The target is a Pseudomonas protein containing a transcription factor zinc-finger domain, and the sequence here may cover just one domain. Its binding site is made mostly of loops, with a cysteine-rich patch, several acidic side chains and a hydrophobic stretch of proline, leucine and tryptophan. All structures here are computed models of target and binder, and all binding outcomes are predicted from them, not measured.

Target: MLMTLDCPRCQQGHIRPMRIISTQELIWVCEECEASWVSQNAISKNSFEDYGTVMESKGLKPLWSELEPQ

Starting design, an 81-residue helical minibinder: NEREREARRTIEEVRRTFERLGDGISERAVVAILATLRRLMNEFPGNAAVHREYRRVHRPARRKYDELLERRYAREARAAQ

Every replacement is in the binder. Each mutant is compared with its parent, the best design up to that point, and only a predicted gain makes it the new parent.

## Mutant 1

What do Tyr54Trp and Glu70Lys do in helix 3, where the tyrosine rests on target Cys33 and the glutamate on target Leu63?

Prediction: Essentially no change. Both new side chains keep these contacts, suggesting some tolerance at each position, although binder His58 loses its hydrogen bond to target Glu34.

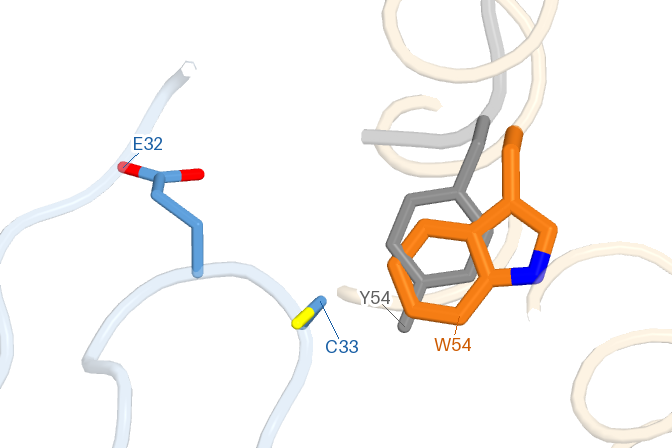
Tyr54Trp, with the old side chain gray, the new one orange, and target Glu32 and Cys33 blue. These views use one predicted model apiece and draw its polar contacts as dashes; the text follows the consensus of the predictions, so the two can differ.

## Mutant 2

Binder His51 touches target Cys10, Gln12 and Glu32, while binder Tyr73 lies against target Lys61 and Leu63. How do His51Trp and Tyr73Trp fare in helix 3?

Prediction: A loss in computed binding. The binder cannot be placed reliably, perhaps because one or both sites lack room for tryptophan.

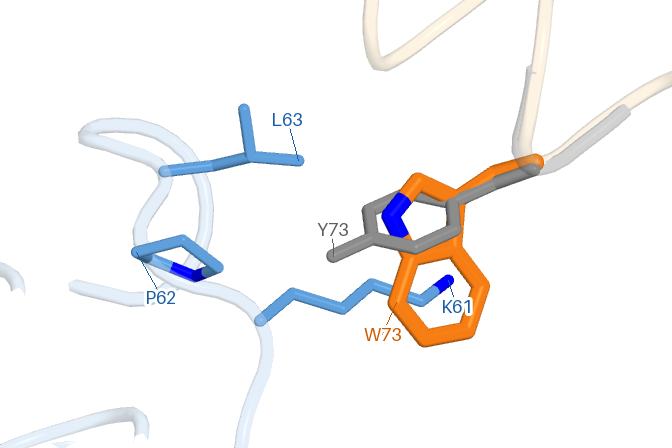
Tyr73Trp, overlaid on the parent's pose, near target Lys61, Pro62 and Leu63.

## Mutant 3

What follows from Met41Leu and Glu70Ala, given that the helix 2 methionine grazes target Arg9, Cys10 and Cys33 and the glutamate meets target Leu63?

Prediction: The pair brings a predicted loss, with no dependable binding arrangement. Branched leucine may fit poorly by the cysteines, or alanine may be too short to reach target Leu63.

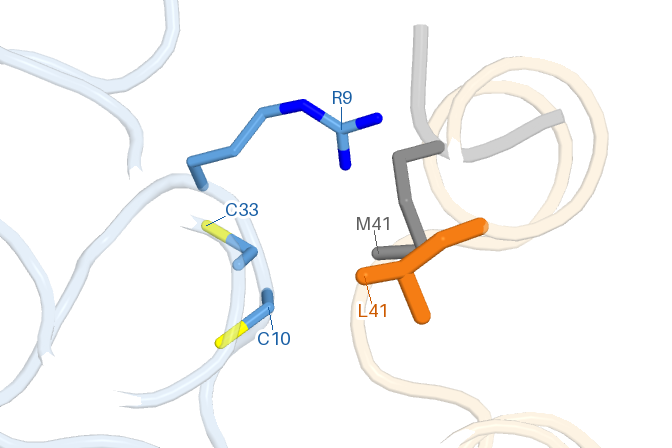
Met41Leu beside target Arg9, Cys10 and Cys33.

## Mutant 4

In helix 3, binder Ala48 brushes target Gln12. Binder Arg62 forms a salt bridge with target Glu34, leans on target Trp64 and hydrogen-bonds to the backbone of target Pro62. What happens with Ala48Pro and Arg62Val?

Prediction: A loss is expected, and the binder's placement becomes uncertain. Valine is the likelier cause, since it has neither the reach nor the charge for arginine's polar contacts.

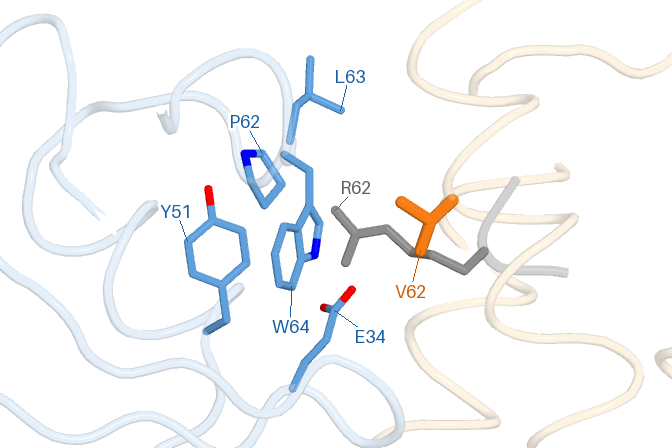
Arg62Val with target Glu34, Pro62 and Trp64.

## Mutant 5

How do Val31Ile and Leu69Met compare with the parent, whose helix 2 valine has no consistent target contact and whose helix 3 leucine meets target Pro62 and Leu63?

Prediction: A gain in modelled binding, so both carry forward. The isoleucine finds no steady partner and the methionine keeps only target Leu63, so the contacts do not explain the gain.

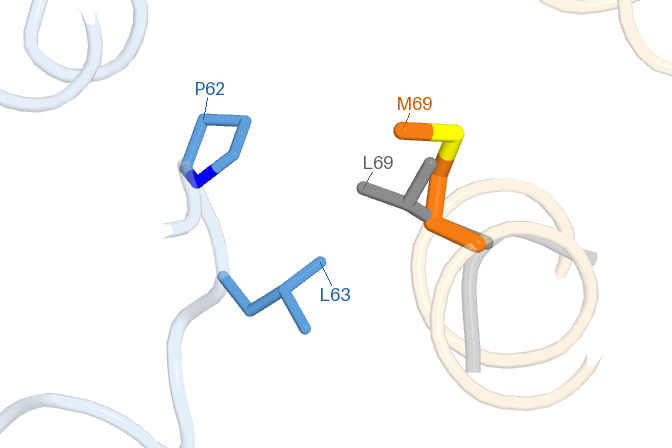
Leu69Met beside target Pro62 and Leu63.

## Mutant 6

Binder Arg38 in helix 2 and Arg59 in helix 3 form salt bridges with target Asp50 and Glu32, respectively, while binder Met41 skims target Cys10. What comes of Arg38Ala, Met41Glu and Arg59Leu?

Prediction: Modelled binding suffers a loss, leaving no trustworthy pose. Removing two positive charges and adding a negative one probably suits this acidic surface poorly.

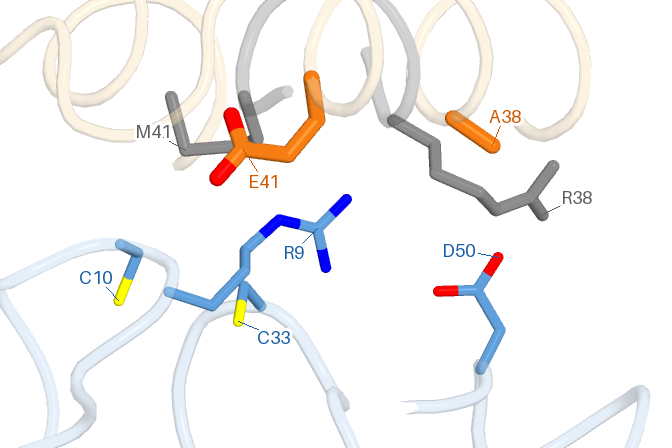
Met41Glu and Arg38Ala with target Arg9, Cys10, Cys33 and Asp50.

## Mutant 7

In this parent, binder Tyr54 hydrogen-bonds to the backbone of target Glu32, and binder Arg55 pairs with its charge. Binder Asp66 touches target Leu63 and hydrogen-bonds to the backbone of target Trp64. What do Tyr54Trp, Arg55Gln and Asp66Glu do?

Prediction: About level, so the parent stays. Tryptophan meets target Cys33, glutamine hydrogen-bonds to target Glu32, and glutamate keeps aspartate's partners. Packing gained elsewhere on target Arg9 and Pro62 may offset contacts lost with target Glu34 and Trp64.

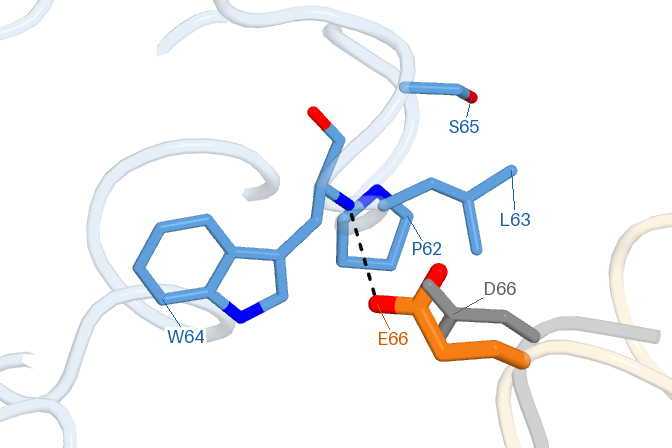
Asp66Glu near target Leu63, Trp64 and Ser65.

## Mutant 8

What is the effect of His51Phe and Tyr65Phe in helix 3, where the histidine contacts target Gln12 and Glu32 and the tyrosine just reaches target Pro62 and Leu63?

Prediction: A computed gain makes this the parent. Binder Phe51 adds target Cys10 to its contacts, and binder Phe65 settles against target Pro62. The less polar rings may pack better, though either could be responsible.

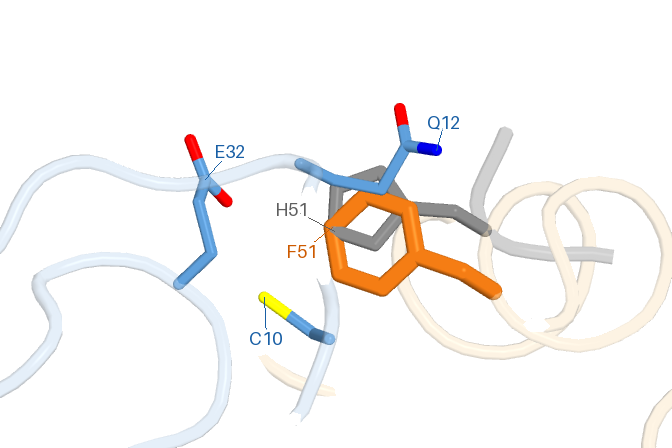
His51Phe among target Cys10, Gln12 and Glu32.

## Mutant 9

Binder Val14 in helix 1 has no regular target partner, binder Ala48 grazes target Gln12, and binder Tyr54 rests on target Cys33. Where do Val14Ala, Ala48Pro and Tyr54Trp lead?

Prediction: To a gain, and all are kept. Tryptophan spans target Glu32 and Cys33, and binder Met41 sits more firmly against target Arg9 and Cys33. Proline may steady the start of helix 3, and its acceptance here points to Arg62Val in mutant 4. Tyr54Trp also appears in two neutral mutants, so it cannot take sole credit.

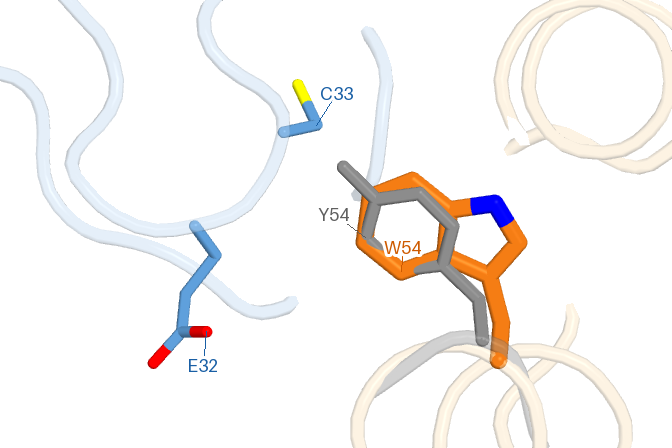
Tyr54Trp beside target Glu32 and Cys33.

## Mutant 10

What about Arg59His, Arg62Leu and Tyr73Leu, where the arginines pair with target Glu32 and Glu34, respectively, and the tyrosine covers target Lys61 and Leu63?

Prediction: A large loss, with the binder's position unresolved. Neither leucine nor mostly neutral histidine is likely to sustain those salt bridges.

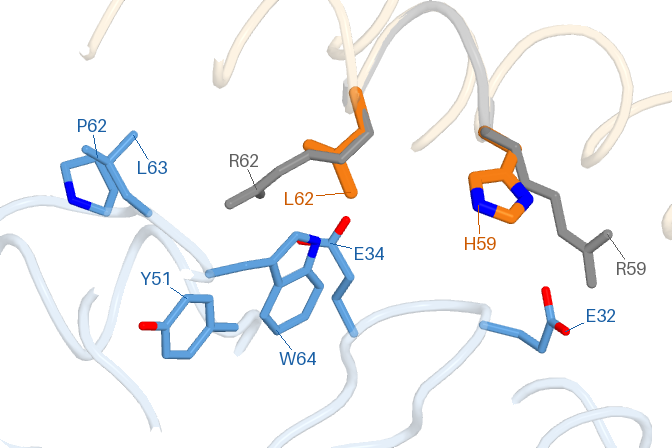
Arg62Leu and Arg59His, superimposed on the parent's pose, near target Glu32, Glu34 and Trp64.

## Mutant 11

Binder Trp54 lies on target Glu32 and Cys33, binder Asp66 bonds to the backbone of target Trp64, and binder Tyr73 meets target Lys61 and Leu63. How do Trp54Glu, Asp66Tyr and Tyr73Leu fare?

Prediction: The expected loss is large, and no convincing complex emerges. The new glutamate may repel target Glu32, while tyrosine may crowd the loop that aspartate holds.

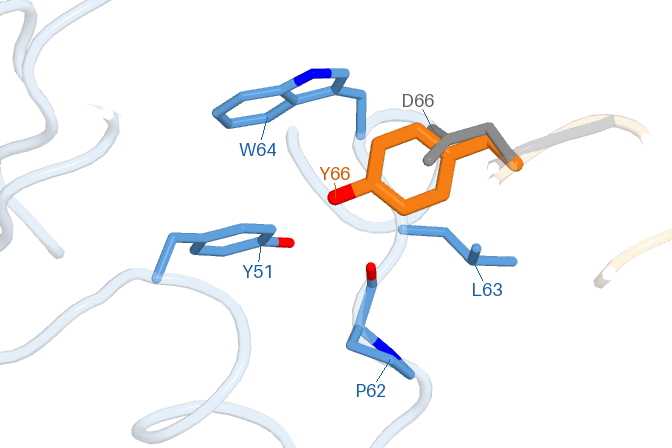
Asp66Tyr, placed on the parent's pose, near target Pro62, Leu63 and Trp64.

## Mutant 12

What results from Arg55Ala, Arg62His and Phe65Val, whose original side chains engage target Glu32, Glu34 and Pro62, respectively?

Prediction: Computed binding shows a large loss, and the pose is doubtful. The shorter side chains probably give up both salt bridges along with the ring's packing.

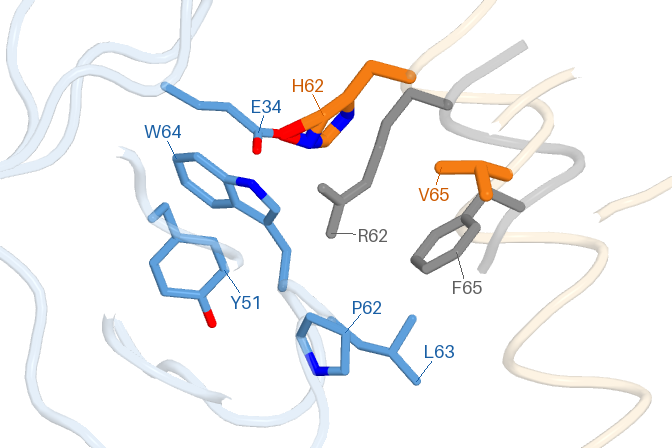
Arg62His and Phe65Val with target Glu34, Pro62, Leu63 and Trp64.

## Mutant 13

Neither binder Glu12 in helix 1 nor binder Asn47 in the loop before helix 3 consistently touches the target. What do Glu12Arg and Asn47Pro do?

Prediction: They yield a gain and join the parent. Neither makes a steady contact, but binder Pro48 now rests on target Gln12. The effect may be indirect, through loop shape or overall charge.

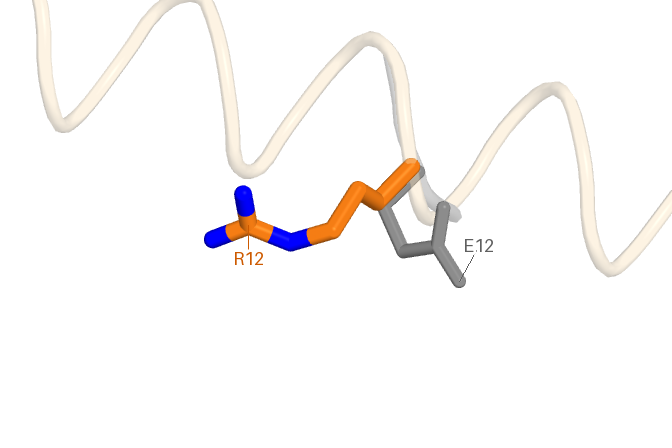
Glu12Arg, with no target residue near enough to show.

## Mutant 14

Binder Arg38 lies against target Asp50 in a salt bridge, while in the binder's loop Pro45 brushes target Arg9 and Pro47 has no steady partner. What follows from Arg38Lys, Pro45Ala and Pro47Glu?

Prediction: A gain is computed, and all carry forward. Lysine keeps the salt bridge, alanine nestles against target Arg9, and binder Phe65 reaches target Leu63. Some packing on target Cys10, Gln12 and Cys33 disappears, so the contacts offer no simple explanation.

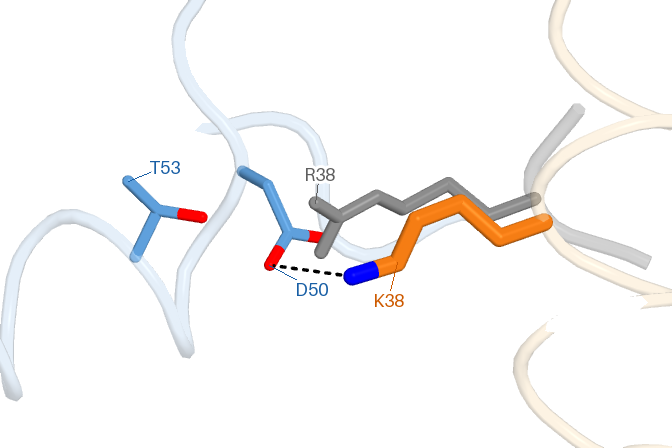
Arg38Lys near target Asp50 and Thr53.

## Mutant 15

How does the design respond to Ala45Gly, Arg59Tyr and Arg62Tyr, when the alanine touches target Arg9 and the arginines pair with target Glu32 and Glu34?

Prediction: With a large loss and no reliable placement. Tyrosine can hydrogen-bond but lacks the positive charge these glutamates seem to favor, and glycine may loosen the loop.

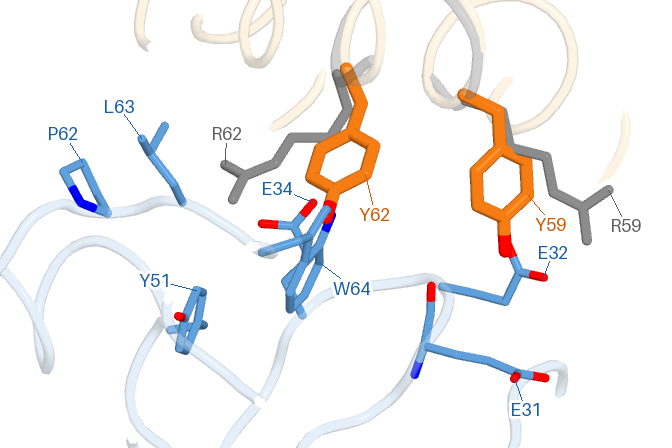
Arg62Tyr and Arg59Tyr, overlaid on the parent's pose, near target Glu32, Glu34 and Trp64.

## Mutant 16

Binder Phe51 contacts target Gln12 and Glu32, and binder Arg59 pairs with that same glutamate. What happens with Phe51Leu and Arg59Ile?

Prediction: A loss in modelled binding. Leucine touches target Cys10 and Gln12, isoleucine finds no lasting partner, and binder Trp54 and Arg55 stop packing against target Glu32. Reduced contact with that glutamate is the likely cause.

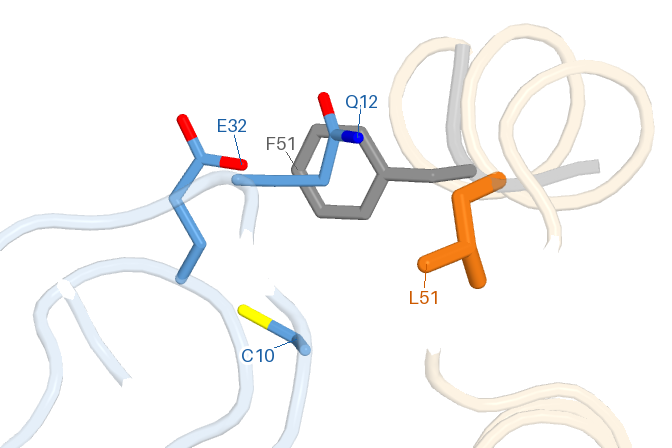
Phe51Leu among target Cys10, Gln12 and Glu32.

## Mutant 17

Binder Arg59 pairs with target Glu32, binder Arg62 links target Glu34, Pro62 and Trp64, and binder Phe65 meets target Leu63. What comes of Arg59Gln, Arg62Lys and Phe65Val?

Prediction: A large loss is expected. Glutamine only skims target Glu32, and valine has no steady contact. Lysine keeps the salt bridge to target Glu34 but misses target Pro62 and Trp64, suggesting that charge alone may not substitute for arginine.

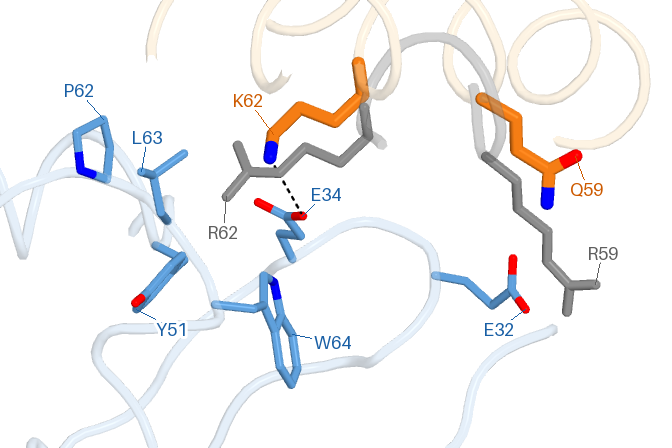
Arg62Lys and Arg59Gln with target Glu32, Glu34, Pro62 and Trp64.

## The resulting design

Mutant 14 is the best overall, with a large predicted gain over the start and a confidently modelled interface. It carries Glu12Arg, Val14Ala, Val31Ile, Arg38Lys, Pro45Ala, Asn47Glu, Ala48Pro, His51Phe, Tyr54Trp, Tyr65Phe and Leu69Met.

Final sequence: NEREREARRTIREARRTFERLGDGISERAVIAILATLKRLMNEFAGEPAVFREWRRVHRPARRKFDELMERRYAREARAAQ

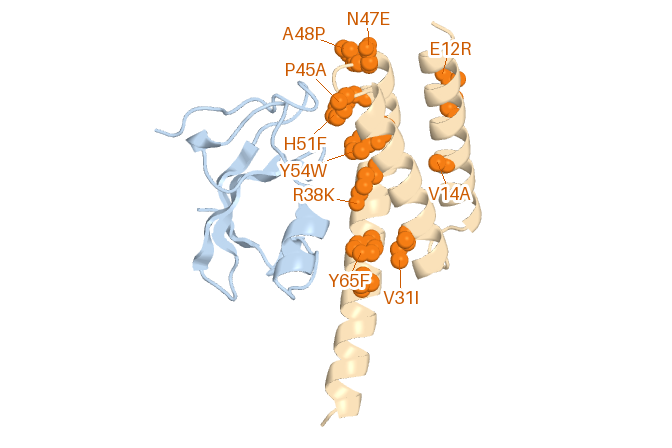
The final complex, with the target pale blue, the binder pale orange and side chains that differ from the start as orange spheres.

The predictions favor a binder whose helix 3 offers Arg55 and Arg59 to target Glu32, and His58 and Arg62 to target Glu34. From helix 2, they favor lysine or arginine at position 38 for target Asp50, Met41 beside the target's cysteines, and Asn42 hydrogen-bonded to target Arg9.

Around these, the favored packing comes from aromatic side chains at binder positions 51 and 54 near target Glu32, and from binder Phe65, Met69 and Tyr73 around target Leu63. An acidic side chain at binder position 66 suits the backbone of target Trp64.

The predictions argue most against replacing binder Arg59 or Arg62: every mutant that does so shows a loss, although neither is changed alone. With the same caution about combined replacements, they disfavor acidic residues at binder positions 41 and 54, valine at 65, and replacing Tyr73.